# Changing a nanobody against an archaeal glycine cleavage system protein H

The starting design was a 118-residue nanobody set against a mostly strand-built surface of an archaeal glycine cleavage system protein H.

Target: MDEDIMEFQIAHNRKYSKEHVWYQEKDDRLHIGISDFLAEDLGEILRVILRQAENEIDEEENMFSIWTSDEKLTFPCPFSGMIEEVNGEVEINPELVNESPYDLGWIMIITPHELDMENLLDADEYVEYLAEL

Starting nanobody: QVQLQESGGGLVQAGGSLRLSCAASGTTISTYAMGWYRQAPGKERELVAGIFTDGKTPYADSVKSRFTISRDNAKNTVYLQMNSLKPEDTAVYYCAADSVYYPGEEYWGQGTQVTVSS

Co-folded model of the target and the binder:
């Protein structure tokens, strides 16, 4: 009996990086968060650190960090763009990322200077990637 | 710009106590997430204790009840009180400050050696 089976959901209306960040395009903007897989793998999230909205971000600059009691994870941005919005509710209540990673636990919205999602995985490809881990 | 200087390390017998200090300059620590980390030879650096701007103080399980992190904003200093020390606590201890504004922007001290003899 596998007592440590991790249960997680996959949203099918967005794309994923191999670092478990999801990107959902709406009106030339990208809504950004982490997958339920990562949220479940991390366990209790103690803090989310966010860039301030209305700032430029360059490729490889850090978008956000997520802290647990065991680790700090930092997430570089895969493109350049303008940070339009950040989710202040996850700064106050980081458990929203655990409880609702695809809805209330979104992290930020960025307008990319050039939209290119070629290197991202759709939901089926992401599931296939997770099976190889 | 931001500089962190640890002090208070040294050699101590098992069961003894040490108090580490981390004095900061170039910024005000009250707006940073502060922490103590340690690295033993051949091991990865690990969080020992943190003190967040909202008052949360996470501790590694191995040091709970024995170590206490605190800050004195007037002196711009973070402390780690280490009691009931064990040989397993032997490591270089580092103070770190993490920006609550810029993810991944962090500053580290040079480290202070703590050696616990049996």
């Amino acid at each position: 009996m596998d007592e440590d089976i991790m249960e997680f959901q996959i949203a099918h209306n967005r794309k994923y990086s191999k670092e478990h960040v999801w990107y959902q395009e709406k009106d030339d903007r990208l809504h950004i968060g982490i997958s339920d897989f990562l949220a479940e793998d991390l366990g209790e999230i103690l803090r989310v650190i966010l860039r301030q909205a209305e700032n430029e971000i360059d490729e490889e600059e850090n978008m956000f960090s997520i802290w647990t009691s065991d680790e700090k994870l930092t997430f570089p941005c895969p493109f350049s763009g303008m940070i339009e919005e950040v989710n202040g509710e996850v700064e106050i209540n980081p458990e929203l990322v655990n409880e609702s990673p695809y809805d209330l636990g979104w992290i930020m919205i960025i307008t990319p200077h050039e939209l290119d999602m070629e290197n991202l995985l759709d939901a089926d490809e992401y599931v296939e990637y997770l099976a190889e881990l | 710009q931001v500089q962190l200087q640890e002090s208070g390390g040294g050699l101590v017998q098992a069961g003894g106590s040490l108090r580490l200090s981390c004095a900061a300059s170039g910024t005000t620590i009250s707006t940073y997430a502060m922490g103590w980390y340690r690295q033993a030879p051949g091991k990865e650096r690990e969080l020992v204790a943190g003190i967040f701007t909202d008052g949360k103080t996470p501790y590694a399980d191995s040091v709970k009840s024995r170590f206490t992190i605190s800050r004195d904003n007037a002196k711009n200093t973070v402390y780690l009180q280490m009691n009931s020390l064990k040989p397993e606590d032997t490591a270089v201890y580092y103070c770190a400050a993490d920006s609550v504004y810029y993810p991944g922007e962090e500053y580290w001290g040079q480290g202070t050696q703590v050696t616990v003899s049996s």

All structures and binding outcomes here are computed predictions, not measurements. Numbering runs sequentially along each chain rather than following an antibody scheme.

The binder's Ala33 (CDR1), Phe52 (CDR2) and Asp98 (CDR3) gathered around target Trp67, while its Phe52, Thr53 and Pro58 covered target Leu46 and Arg47. Target Lys72 formed salt bridges with binder Asp98 and Glu106 and a hydrogen bond with framework Tyr37. Further along CDR3, Pro103 nestled against the target's Ile49–Arg51 and Met63–Ser65 stretches. Every change below was made in the nanobody, on the best design so far, called the current lead.

## Mutant 1

p.Glu106Asp shortened the CDR3 acid that paired with target Lys72. Predicted binding versus the current lead was weaker. No reliable pose emerged; in this background, the shorter side chain may have reached the lysine less easily.

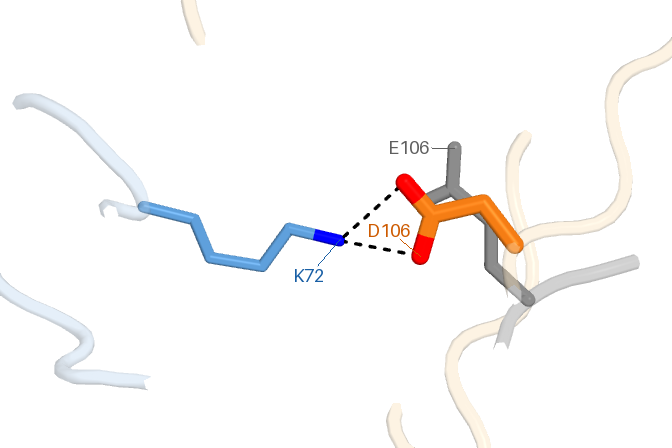
p.Glu106Asp beside target Lys72, with the old side chain in gray, the new one in orange and target residues in blue. Dashes in these pictures mark polar contacts in a single prediction; the text counts only contacts that most of the models share.

## Mutant 2

p.Tyr101Phe removed a hydroxyl from the ring touching target Gln52, and p.Pro103Lys replaced the nestled proline, whose backbone also hydrogen-bonded to target Asn62. In silico, affinity declined relative to the current lead. The model could not place this mutant confidently. A flexible cation plausibly suited the partly hydrophobic proline site poorly, though neither change was tested alone.

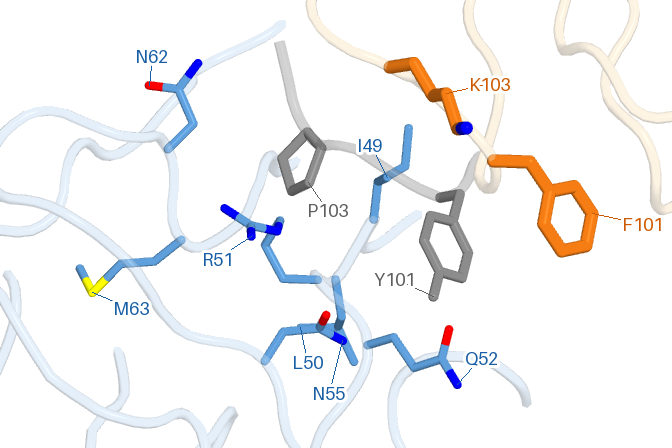
p.Pro103Lys and p.Tyr101Phe laid onto the earlier pose, near target Ile49, Leu50, Arg51, Gln52 and Met63.

## Mutant 3

p.Ala33Pro altered a CDR1 contact with target Trp67, and p.Lys56Arg a CDR2 residue that grazed target Leu46. The prediction flagged a possible affinity loss. The binding mode became uncertain. Proline may have distorted the backbone beside the tryptophan, but the arginine could also have contributed.

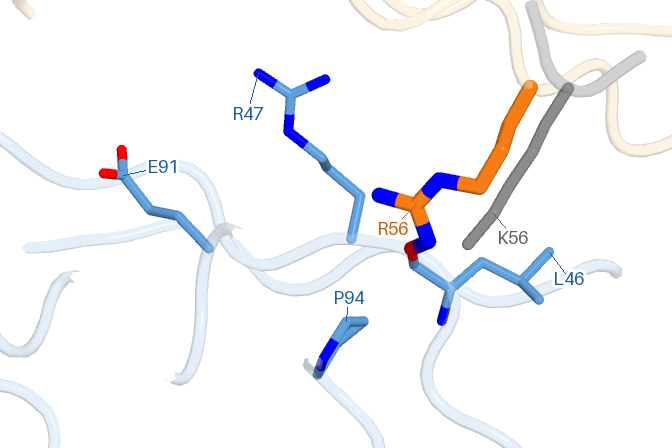
p.Lys56Arg with target Leu46, Arg47, Glu91 and Pro94.

## Mutant 4

p.Gly104Ser added a small side chain where CDR3 skimmed target Asn62, Ser65 and Thr74. The expected effect on affinity was detrimental, and no dependable complex was found. Glycine permits backbone angles that other residues disfavor, which the loop may have needed just after Pro103.

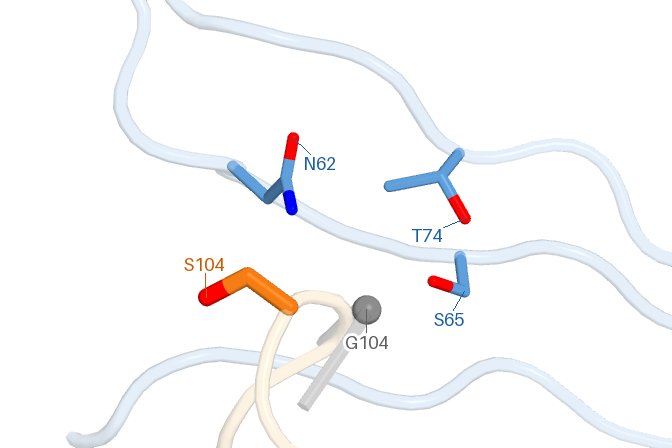
p.Gly104Ser laid onto the earlier pose, with target Asn62, Ser65 and Thr74.

## Mutant 5

p.Gly104Lys put a long, charged side chain at the same lightly touching position. This mutant was predicted to associate less readily than the current lead. Its placement was also unresolved. Since both serine and lysine lost ground, the position probably needed glycine's flexibility or tiny size.

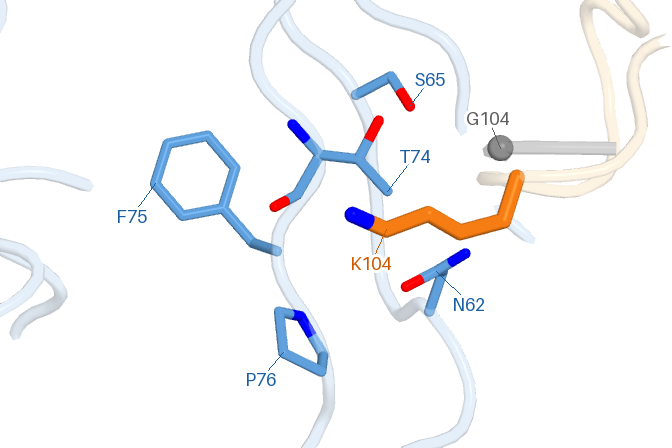
p.Gly104Lys laid onto the earlier pose, with target Asn62, Ser65, Thr74, Phe75 and Pro76.

## Mutant 6

p.Pro58Leu replaced a CDR2 contact with target Leu46, and p.Asp98Glu lengthened the CDR3 acid that touched target Trp67 and paired with Lys72. Against the current lead, computed binding was stronger, and both changes were carried forward.

Glu98 kept the salt bridge, packed against target Ile49 and Lys72, and hydrogen-bonded to Ser65 and Trp67. Leu58 touched target Leu46 and Trp67. Nearby, binder Phe52 left target Leu46, while target Arg47 gained a salt bridge with binder Asp54 and a like-charged neighbor in binder Lys56. Glutamate's extra reach offered an attractive explanation, although this pair could not establish it.

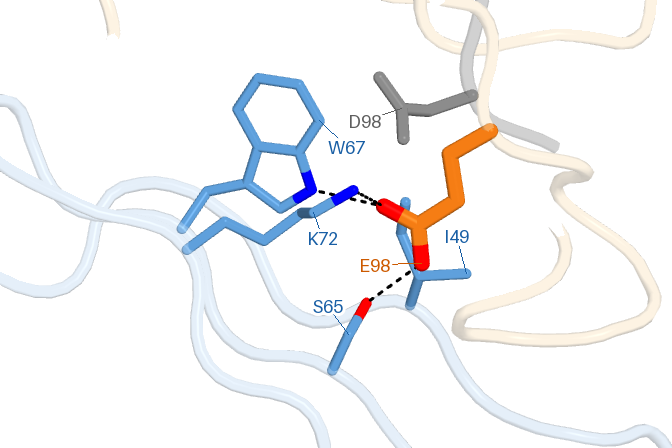
p.Asp98Glu among target Ile49, Ser65, Trp67 and Lys72.

## Mutant 7

p.Glu98Asp shortened that acid again, at its site between target Ile49, Ser65, Trp67 and Lys72. p.Val100Lys replaced a CDR3 residue that brushed target Ile49 and Leu50. Modelled affinity fell far below that of the current lead, with no trustworthy pose. Aspartate probably could not span the same partners, and a charge beside hydrophobic residues may have added to the cost.

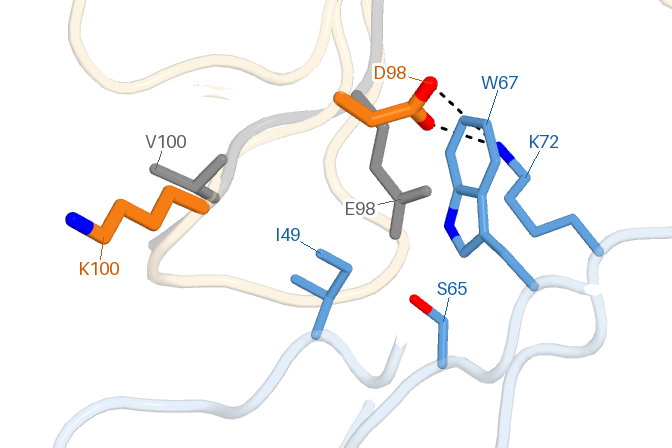
p.Glu98Asp and p.Val100Lys with target Ile49, Ser65, Trp67 and Lys72.

## Mutant 8

p.Asp54Ser removed the CDR2 acid paired with target Arg47, and p.Val100Gly removed the side chain near target Ile49 and Leu50. The model flagged a possible large affinity loss. It settled on no clear arrangement. Losing the charge pair, loosening CDR3, or both could have been responsible.

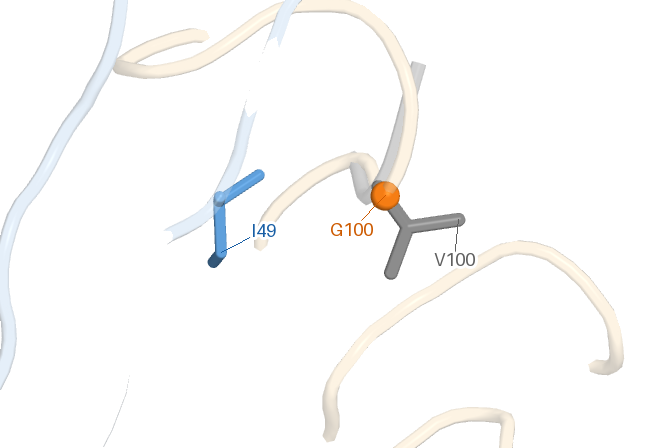
p.Val100Gly beside target Ile49.

## Mutant 9

p.Lys56Trp replaced the cation lying against target Arg47, and p.Glu98Asn replaced the acid bridging to target Lys72. The predicted effect on affinity was strongly detrimental. The mutant could not be positioned with confidence. Shorter, neutral asparagine could not form the salt bridge, which may have outweighed any relief of repulsion, though tryptophan's bulk was another suspect.

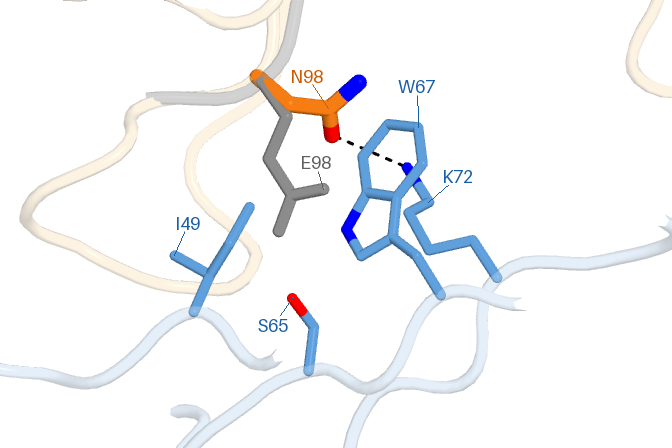
p.Glu98Asn with target Ile49, Ser65, Trp67 and Lys72.

## Mutant 10

p.Phe52Tyr added a hydroxyl to the CDR2 ring resting on target Arg47 and Trp67, while p.Leu58Gly removed the side chain covering target Leu46 and Trp67. This mutant was expected to associate far less readily than the current lead. No convincing pose remained. Together, the changes probably weakened the nonpolar cover over this patch.

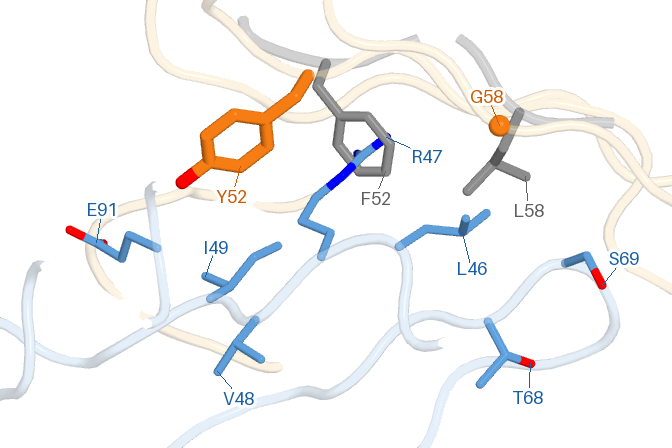
p.Phe52Tyr and p.Leu58Gly near target Leu46, Arg47, Ile49, Thr68 and Ser69.

## Mutant 11

p.Tyr59Leu changed a CDR2 residue at the fringe of target Ser69, and p.Tyr101Asp replaced the CDR3 ring against target Gln52. Predicted binding versus the current lead was stronger, so both were kept.

Leu59 still only grazed target Ser69, and Asp101 made slight contact with target Arg51 and Gln52. An acid near the arginine might have helped electrostatically, but no salt bridge appeared, and the contacts did not explain the gain.

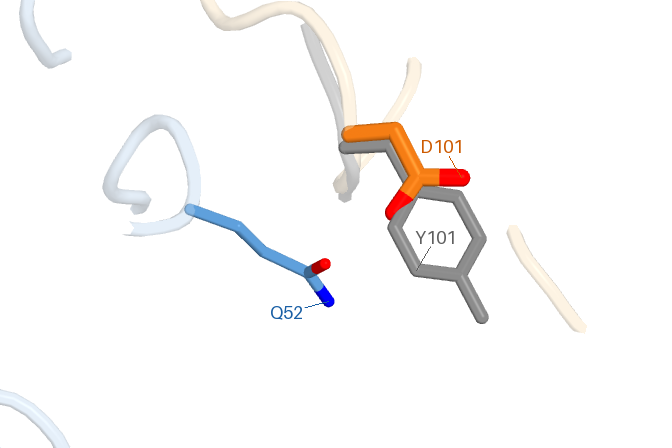
p.Tyr101Asp beside target Gln52.

## Mutant 12

p.Asp101His replaced the acid at the edge of target Arg51 and Gln52, and p.Glu106Tyr replaced a partner of target Lys72. In silico, affinity declined sharply relative to the current lead. The complex was no longer reliably modelled. Removing two negative charges near target cations was a plausible cause, particularly as tyrosine could not preserve the salt bridge.

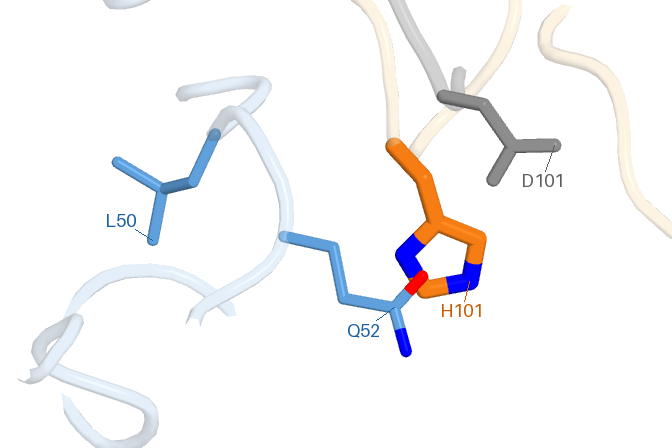
p.Asp101His with target Leu50 and Gln52.

## Mutant 13

p.Glu106Asp again shortened the acid paired with target Lys72, now in a binder carrying Leu58, Leu59, Glu98 and Asp101. The prediction flagged a possible affinity gain, and this became the current lead.

Asp106 retained the salt bridge, so the contacts gave no clear reason for the improvement. The same change had hurt in mutant 1. Perhaps Glu98 now held the interface well enough to accommodate a shorter partner for the lysine.

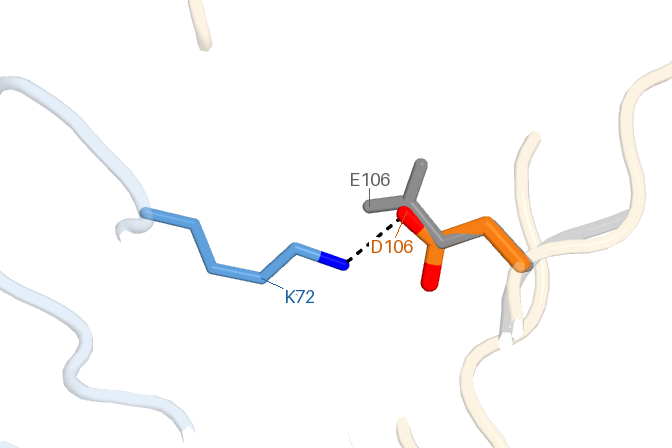
p.Glu106Asp beside target Lys72.

## Mutant 14

p.Leu58Pro restored proline where leucine touched target Leu46 and Trp67, and p.Asp106Glu restored the longer partner of target Lys72. The computed effect on affinity was beneficial, and both reversions were kept.

Glu106 held the salt bridge, and Pro58 lay against target Leu46 and Ser69. Contacts returned between binder Ala33 and target Trp67, binder Phe52 and target Leu46, and binder Thr53 and target Arg47. That arginine lost both its salt bridge to binder Asp54 and its proximity to binder Lys56.

This design differed from mutant 11 only at position 58, so proline was favored over leucine in that background, possibly because it seated CDR2 better.

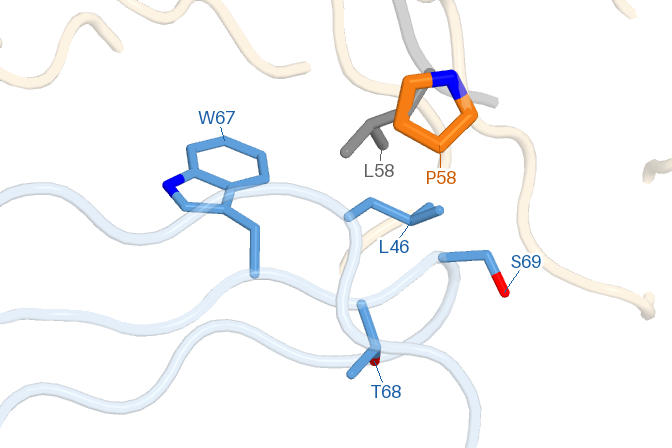
p.Leu58Pro with target Leu46, Trp67, Thr68 and Ser69.

## Mutant 15

p.Gly50Lys and p.Ser99Lys introduced cations where CDR2 skimmed target Trp67 and CDR3 skimmed target Ile49, respectively. The mutant was predicted to associate much less readily than the current lead.

Lys50 packed against target Leu46 and Trp67 and hydrogen-bonded to the Ser69 backbone, while Lys99 remained peripheral. Binder Pro58 lost target Ser69, and binder Asp61 lost its backbone hydrogen bond and like-charge proximity to target Asp70. Binder Asp101 settled against target Gln52 but approached the similarly charged Glu91. Despite its new contacts, Lys50 may have wedged the surfaces out of register, though Lys99 could have shared the blame.

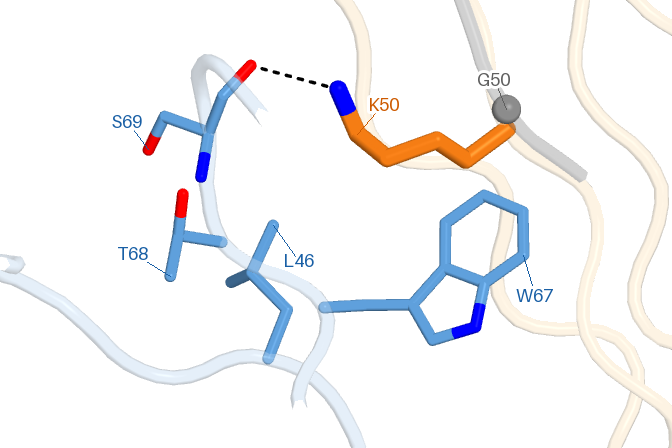
p.Gly50Lys with target Leu46, Trp67, Thr68 and Ser69.

## Mutant 16

p.Thr53Val removed the CDR2 hydroxyl from a residue hydrogen-bonded to target Arg47, and p.Pro103Phe replaced the proline fitted between target Ile49–Arg51 and Asn62–Ser65. Against the current lead, predicted binding was far weaker. No credible pose was obtained. As with lysine earlier, a larger residue at 103 may have spoiled the fit or loop shape, but both came with a second change.

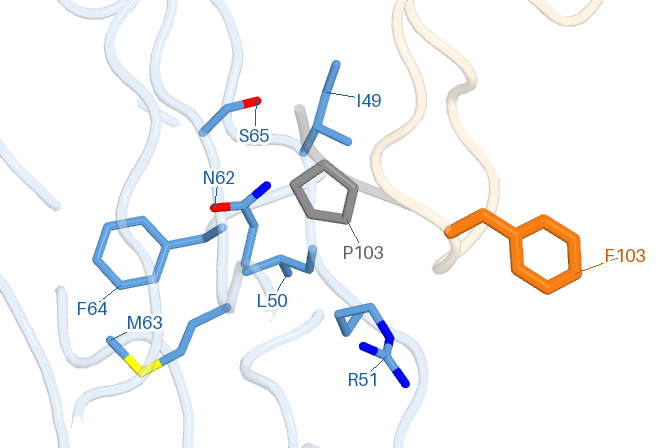
p.Pro103Phe laid onto the earlier pose, with target Ile49, Leu50, Arg51, Asn62, Met63, Phe64 and Ser65.

## The resulting design and what the target favored

Mutant 14 was the best overall, with a confidently modelled interface and far better predicted binding than the start. Its net changes were p.Tyr59Leu, p.Asp98Glu and p.Tyr101Asp.

Final nanobody: QVQLQESGGGLVQAGGSLRLSCAASGTTISTYAMGWYRQAPGKERELVAGIFTDGKTPLADSVKSRFTISRDNAKNTVYLQMNSLKPEDTAVYYCAAESVDYPGEEYWGQGTQVTVSS

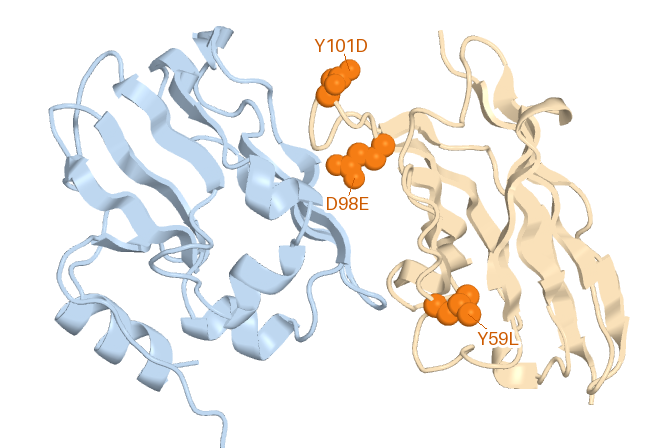
The final complex, with the target in pale blue, the binder in pale orange and side chains differing from the start as orange spheres.

The predictions favored two acids facing target Lys72. Glutamate at binder position 98 also reached target Ile49, Ser65 and Trp67, while the preferred length at 106 depended on the background.

Around target Leu46, Arg47 and Trp67, they favored nonpolar cover from binder Ala33, Phe52 and Pro58, with Thr53 supplying a hydrogen bond. Binder framework Leu47 extended that cover over target Trp67, Asp70 and Glu71. In CDR3, they favored compact Pro103 against the target strands, followed by Gly104, with Tyr102 resting on target Arg51. Leu59 and Asp101 were favored as a pair, for unclear reasons.

The changes to avoid, on these predictions, were a side chain at binder position 104, bulk at 50 or 103, loss of either acid facing target Lys72, and lysines at 99 or 100. Only the warning about position 104 rested on single changes; the others came from pairs and were less certain.